The target was the damage-inducible protein DinB from Bacillales. Its binding site combined a largely hydrophobic helical surface, a neighbouring loop and strands with exposed arginines.

Target sequence: MIRPLFTYNWQVRDEWLTWCDELTHEELVKKRHGGMQSFLHTLYHVVYCEHIWVSQLLGREIHVQPMEEVTSLDEVRSFADSTRLLTEEWFARQEEFQQAILDLRGRTFSHAKVMIHIATHEVHHIGQLSVWAREIGRVPVNCDLLPRDVGI

The starting design was a helical minibinder of 86 residues: SKEEALEEIRNRYIKQAYSVIEPEALRKKVAKKILDVDDDEAVDELMDELIEMADEDEDGEVSFNDVMLFLPLLEQMKKEVKKVLQ

A model of the two together, with the target as the first chain:
């Protein structure tokens, strides 16, 4: 059941990235109330959070560019593509991780719970984009899960 | 020099706090504490302090998610600081 959540998030994320292609650069980076304060930075943030958590689950080093150095949607797309490879590796090894735990200074979480957390955390941040879209007079991406093909 | 290497590490992880931590008050507080890191034990103290802040937070001003997400970055910072001081 975990993979359908990521399939959903990746579809919605890709649609928001495409939606943002029609914004001016000023609209893309303008500081707004909530979230990570801009379309660009909020989209980067959700990818970065996926990267951090999945890298921890796989035992990989975290190597990321600070948000302030990210200036284009193409940078976010590239980072999302490379991050997805890590997440796909976790899914390919899912049977190996069935009983695995992540220990963060005495706090323990199953890998499955971390994966679900990644997915739900992104949903919450993506919801902010819809608010901003309407505030600037644009129709937001339709984020309904039920009509989408997510492999179930 | 060791101090130049420590300063570069501090600056990099301050930027990471601004990438991960959403609440402005929390990110500024974390940034100030990172500026005072002089050794790997100071990083441990920072991680413990952040966990305590998240555990004691009843009104949501300290994001549990952002604290837990930042801990892996601080573990990486600890390793880098320790390496510089050896």

In the starting complex, binder helix 1 lay against target Y48 and the stretch from V64 to E68. Helix 4 covered target I52, W53, I62, L104 and F109, while helix 3 faced target R105 and R107. Every structure and every effect on binding described here was computed, not measured. Each change was made to the current lead, meaning the best design up to that point.

## Design 1: M68L

Replacing M68 in binder helix 4 with leucine left predicted binding about the same. Methionine had touched target W53, L104, R107 and F109, whereas the shorter leucine reached only W53 and F109. Contact with these aromatic rings may have been enough. The starting design remained the current lead.

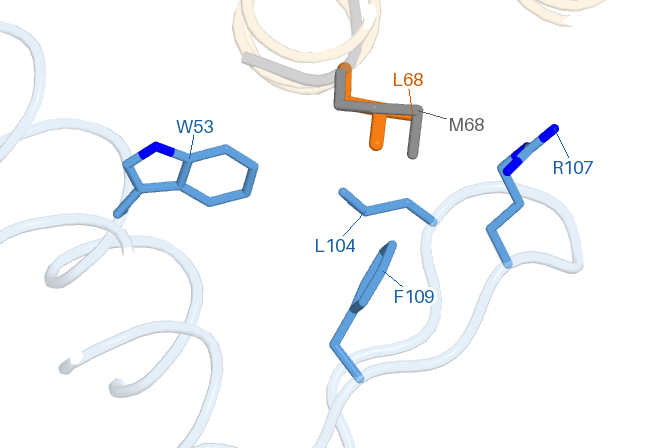
M68L with target W53, L104, R107 and F109, showing the old side chain in gray, the new one in orange and target residues in blue. Each close-up shows one of several predicted models, with close polar atoms joined by dashes; the description keeps to bonds found in a majority of the models.

## Design 2: E75K

The charge reversal E75K in helix 4 made no appreciable difference to predicted binding and was not kept. Glutamate had formed a salt bridge with target R105, while lysine only grazed target Q56. Binder Q76 also lost target I62, and binder Y13 gained target V64. The bridge appeared dispensable.

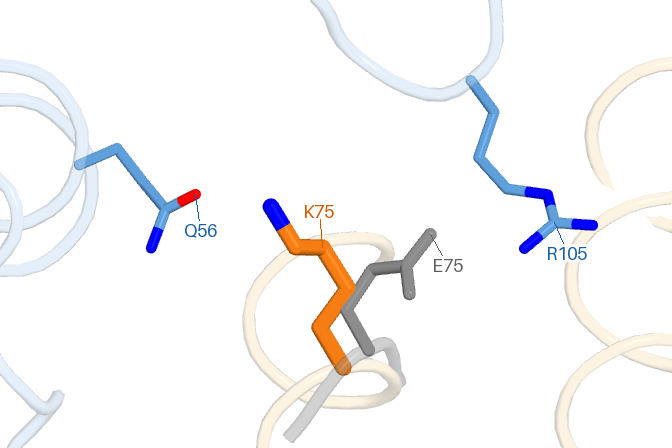
E75K beside target Q56 and R105.

## Design 3: I51K

With I51K in helix 3, the design was predicted to bind about as well as the current lead, which stayed in place. Lysine preserved isoleucine's contact with target R105 and also reached R107. Its long hydrocarbon stem probably stood in for isoleucine despite the nearby positive charges.

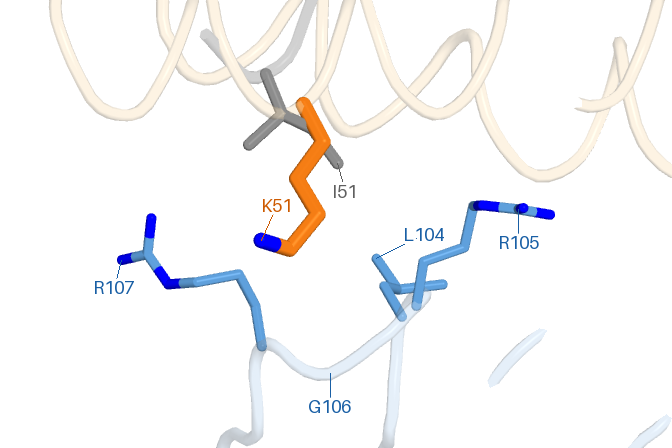
I51K with target L104, R105, G106 and R107.

## Design 4: L73K

L73K in helix 4 gave a far poorer predicted binder and was discarded. Leucine had rested on target I62, and lysine touched both I52 and I62. The likely cost was stripping water from a charged group between hydrophobic side chains that could not compensate it.

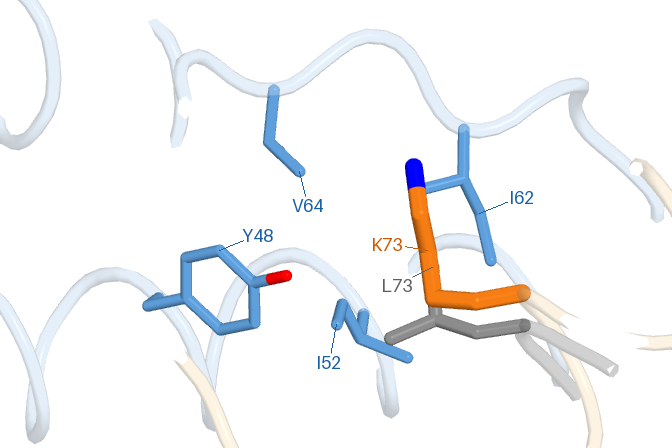
L73K among target Y48, I52, I62 and V64.

## Design 5: M47E

Predicted binding was essentially unchanged by M47E in helix 3, so methionine stayed. Glutamate lay against target R105 as methionine had, and added a salt bridge to it. Such a pair may gain little because both partners already interact well with water.

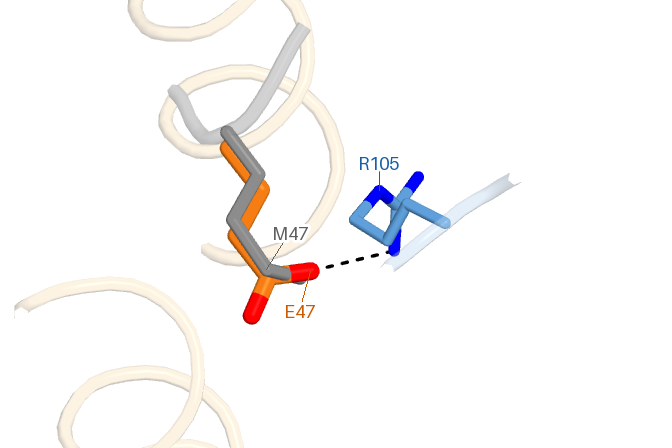
M47E next to target R105.

## Design 6: D44G

Removing a helix 3 side chain through D44G produced neither a better nor a poorer predicted binder, and the current lead stood. Aspartate's salt bridge to target R105 disappeared, and glycine scarcely reached that residue. Other binder acids around the arginine may have made this bridge redundant.

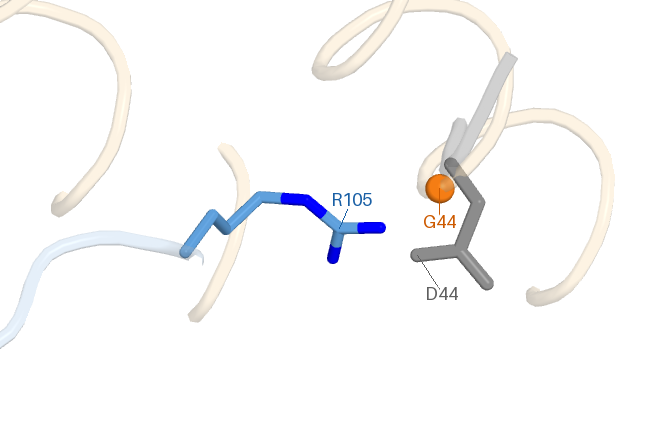
D44G next to target R105.

## Design 7: L71I

The design carrying L71I in helix 4 was predicted to bind better and became the current lead. Leucine had only brushed target L104, but isoleucine settled against target R105. Elsewhere, binder R12 gained contact with target V64. Moving the branch closer to the backbone probably improved the fit without altering size or polarity.

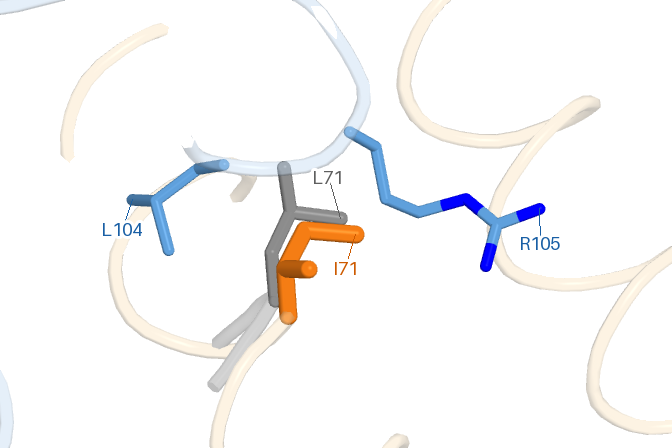
L71I with target L104 and R105.

## Design 8: R12K

R12K in helix 1 made a poorer predicted binder and was dropped. Both side chains touched target V64, but hydrogen bonds were lost between binder Q16 and the backbone of target Q65, and between the backbone of binder S19 and target H45. The change may have altered how the helix sat.

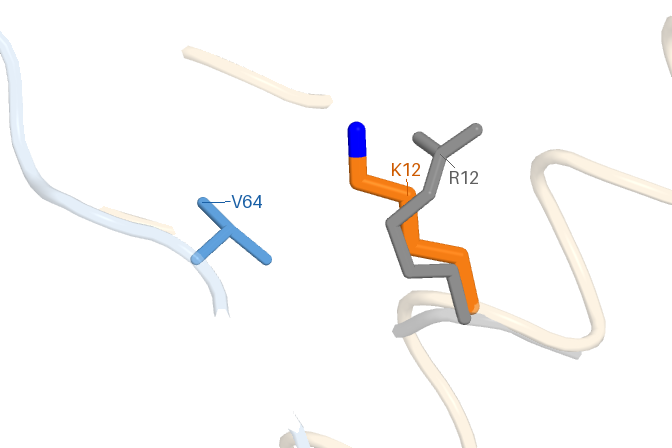
R12K beside target V64.

## Design 9: M47N

With M47N in helix 3, the design was predicted to bind worse and was set aside. Asparagine still touched target R105, while contacts elsewhere shifted both ways, including the loss of binder P72 against target I52. A short polar side chain perhaps covered the arginine less well than methionine or glutamate.

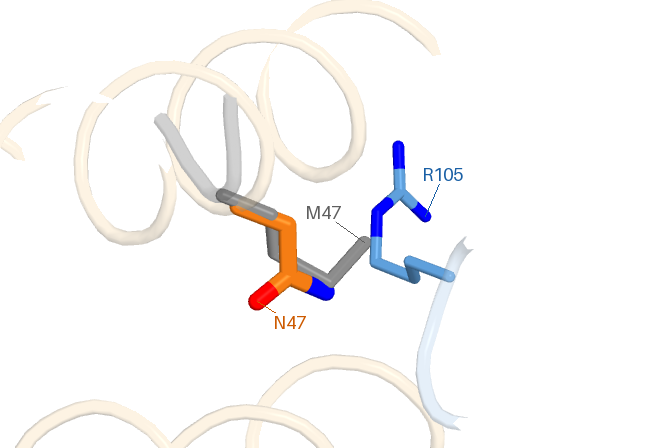
M47N next to target R105.

## Design 10: I51E

A poorer predicted binder resulted from I51E in helix 3, so isoleucine was retained. Glutamate kept the contact with target R105, adding a salt bridge to it and a backbone hydrogen bond with target R107. However, binder R12 and Q16 no longer packed against target V64. Those losses, or the cost of desolvating the acid, may have outweighed the new bonds.

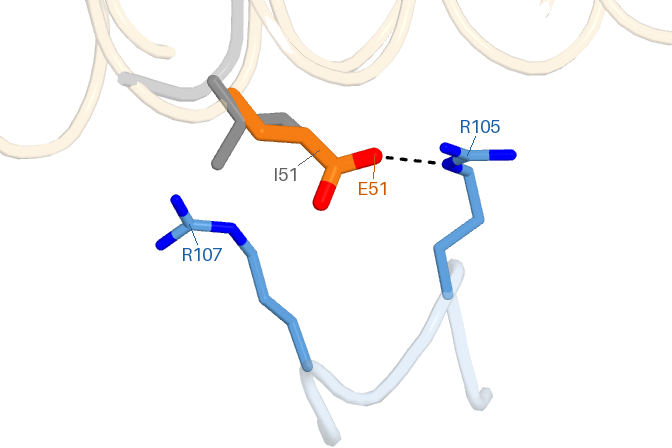
I51E with target R105 and R107.

## Design 11: F64Y

F64Y in helix 4 left predicted binding level with the current lead and was not adopted. Either ring rested against target F109, and the added hydroxyl found no partner on the target. The ring itself seemed to supply what this position needed.

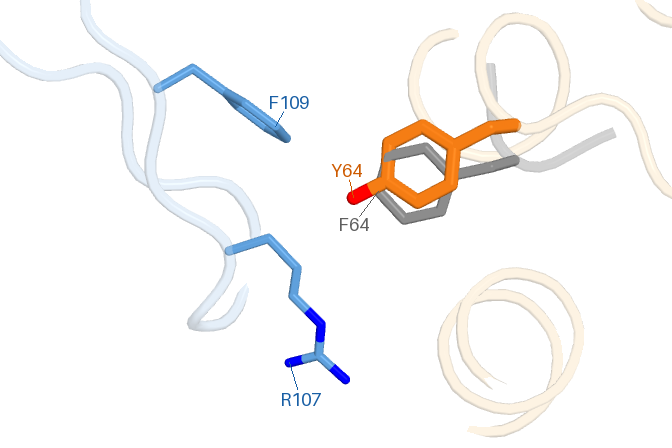
F64Y with target R107 and F109.

## Design 12: E75R

The helix 4 change E75R yielded a design predicted to bind worse, and glutamate stayed. Arginine exchanged the salt bridge to target R105 for contact with target L104 and a hydrogen bond to the backbone of target D103. Lysine had lost the same bridge harmlessly in an earlier lead, so the cause may instead have been arginine's bulkier head or the lost hydrogen bond between binder S19 and target H45.

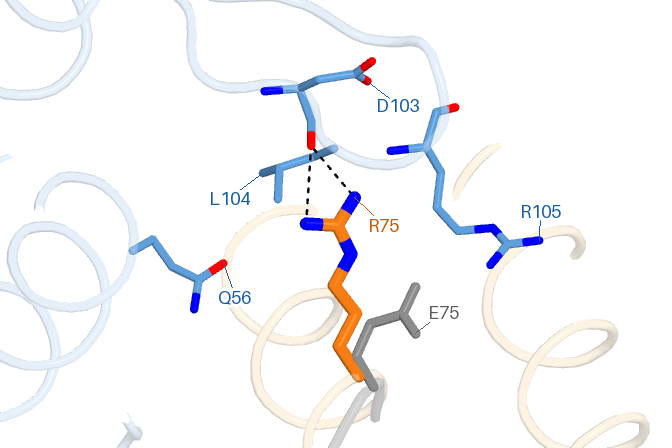
E75R among target Q56, D103, L104 and R105.

## Design 13: M47Y

After M47Y in helix 3, the design was predicted to bind far worse and was rejected. Tyrosine kept contact with target R105 and hydrogen-bonded to the backbone of L104 and R105. Yet binder I51 lost target R105, and binder R12 lost target V64. The rigid ring probably crowded a space that flexible methionine or glutamate could fit.

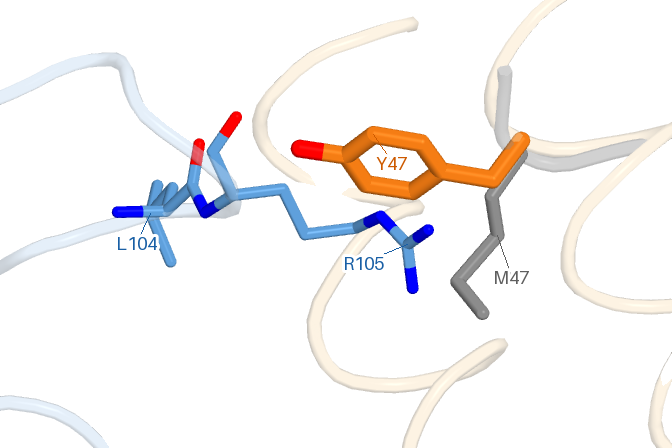
M47Y with target L104 and R105.

## Design 14: L69T

L69T in helix 4 gave a better predicted binder and joined L71I in the current lead. Leucine had touched target C49, I52 and W53. Threonine gave up C49, kept the others and formed a hydrogen bond to W53. Binder M68 also gained contact with target W53, and binder P72 with target L104. The smaller residue may have let the helix settle while satisfying the indole NH.

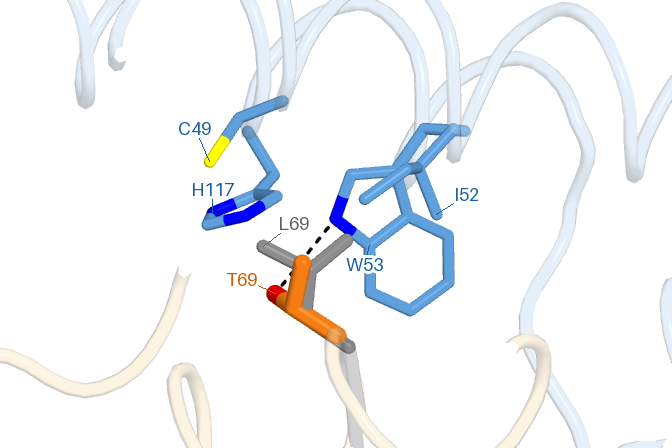
L69T among target C49, I52, W53 and H117.

## Design 15: T69V

Changing the same position again, T69V made a design predicted to bind worse, so threonine was kept. Valine touched target C49, I52 and W53 but could not hydrogen-bond to the tryptophan. Because valine nearly matches threonine in shape, with a methyl replacing the hydroxyl, the comparison suggested that the hydroxyl mattered beyond size alone.

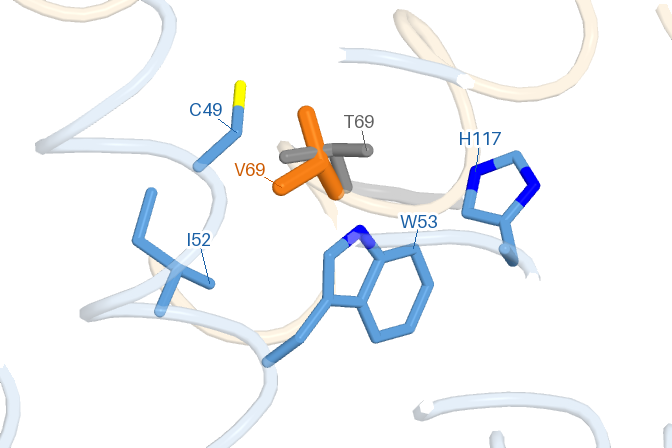
T69V among target C49, I52, W53 and H117.

## Design 16: I71Y

The design with I71Y in helix 4 was a poorer predicted binder and went no further. Like isoleucine, tyrosine lay against target L104 and R105, and it added a hydrogen bond to R105. However, binder P72 lost target L104, and binder E75 lost its bridge to R105. The large ring presumably disturbed packing that suited compact isoleucine.

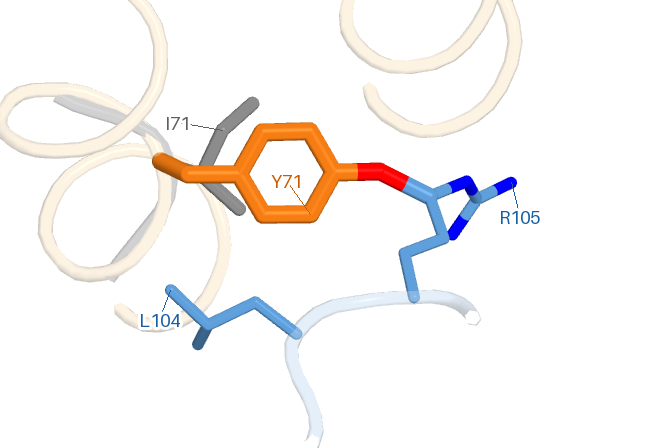
I71Y with target L104 and R105.

## Design 17: P72L

P72L in helix 4 produced a far poorer predicted binder, and proline remained. Proline had nestled against target I52, Q56 and L104, whereas leucine touched W53, Q56 and L104. This modest exchange did not explain so large an effect. Extra bulk, or a change in the helix shape that proline imposed, may have been responsible.

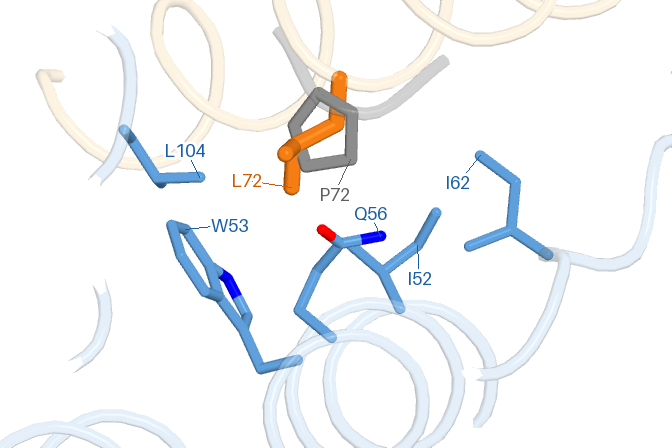
P72L among target I52, W53, Q56, I62 and L104.

## Design 18: D44W

Predicted binding held steady with D44W in helix 3, which was not carried forward. Tryptophan leaned on target R105 in place of aspartate's salt bridge. Binder I71 and E75 lost their contacts with that arginine, while binder K15 gained a bridge to target E69. Since glycine had also been tolerated, the position appeared permissive.

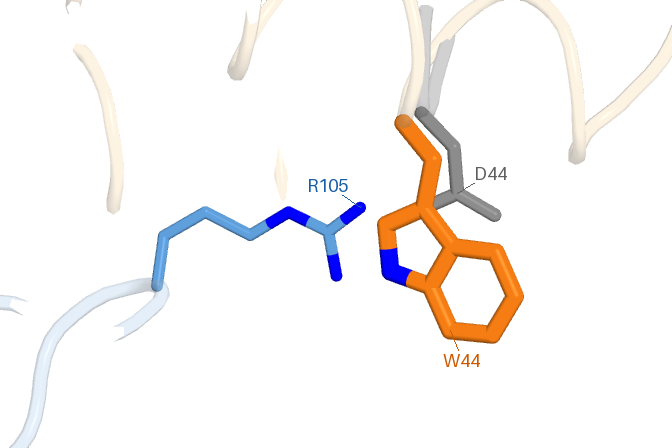
D44W next to target R105.

## The final design and the target's preferences

The best design was design 14, which carried L71I and L69T. It was predicted to bind far better than the starting design, and its interface was modelled with confidence.

Final sequence: SKEEALEEIRNRYIKQAYSVIEPEALRKKVAKKILDVDDDEAVDELMDELIEMADEDEDGEVSFNDVMTFIPLLEQMKKEVKKVLQ

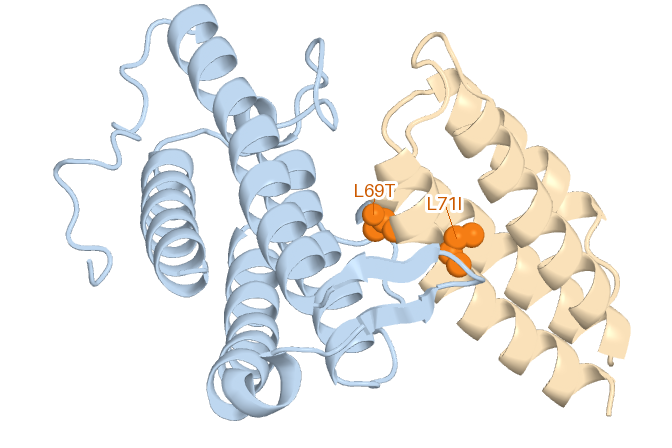
The final complex, with the target in pale blue, the binder in pale orange and the changed side chains T69 and I71 as orange spheres.

The predictions favored a close fit along binder helix 4. Position 69 did best with a small side chain offering a hydroxyl to target W53, and position 71 with a compact, β-branched one against target L104 and R105. Proline at 72 and hydrophobic leucine at 73 were worth preserving beside target I52, while positions 64 and 68 accepted conservative replacements. In helix 1, where binder Q16, S19 and V20 met target Y48, arginine was preferred to lysine at 12.

Around target R105, the predictions favored a flexible side chain of medium length at binder position 47 and one with ample hydrocarbon at 51, while 44 could vary widely. They disfavored tyrosine at 47 or 71, asparagine at 47, glutamate at 51, leucine at 72, lysine at 73 and arginine at 75. Added salt bridges and hydrogen bonds to target R105 never gave a better predicted binder, which suggested that shape counted for more there than extra polar bonds.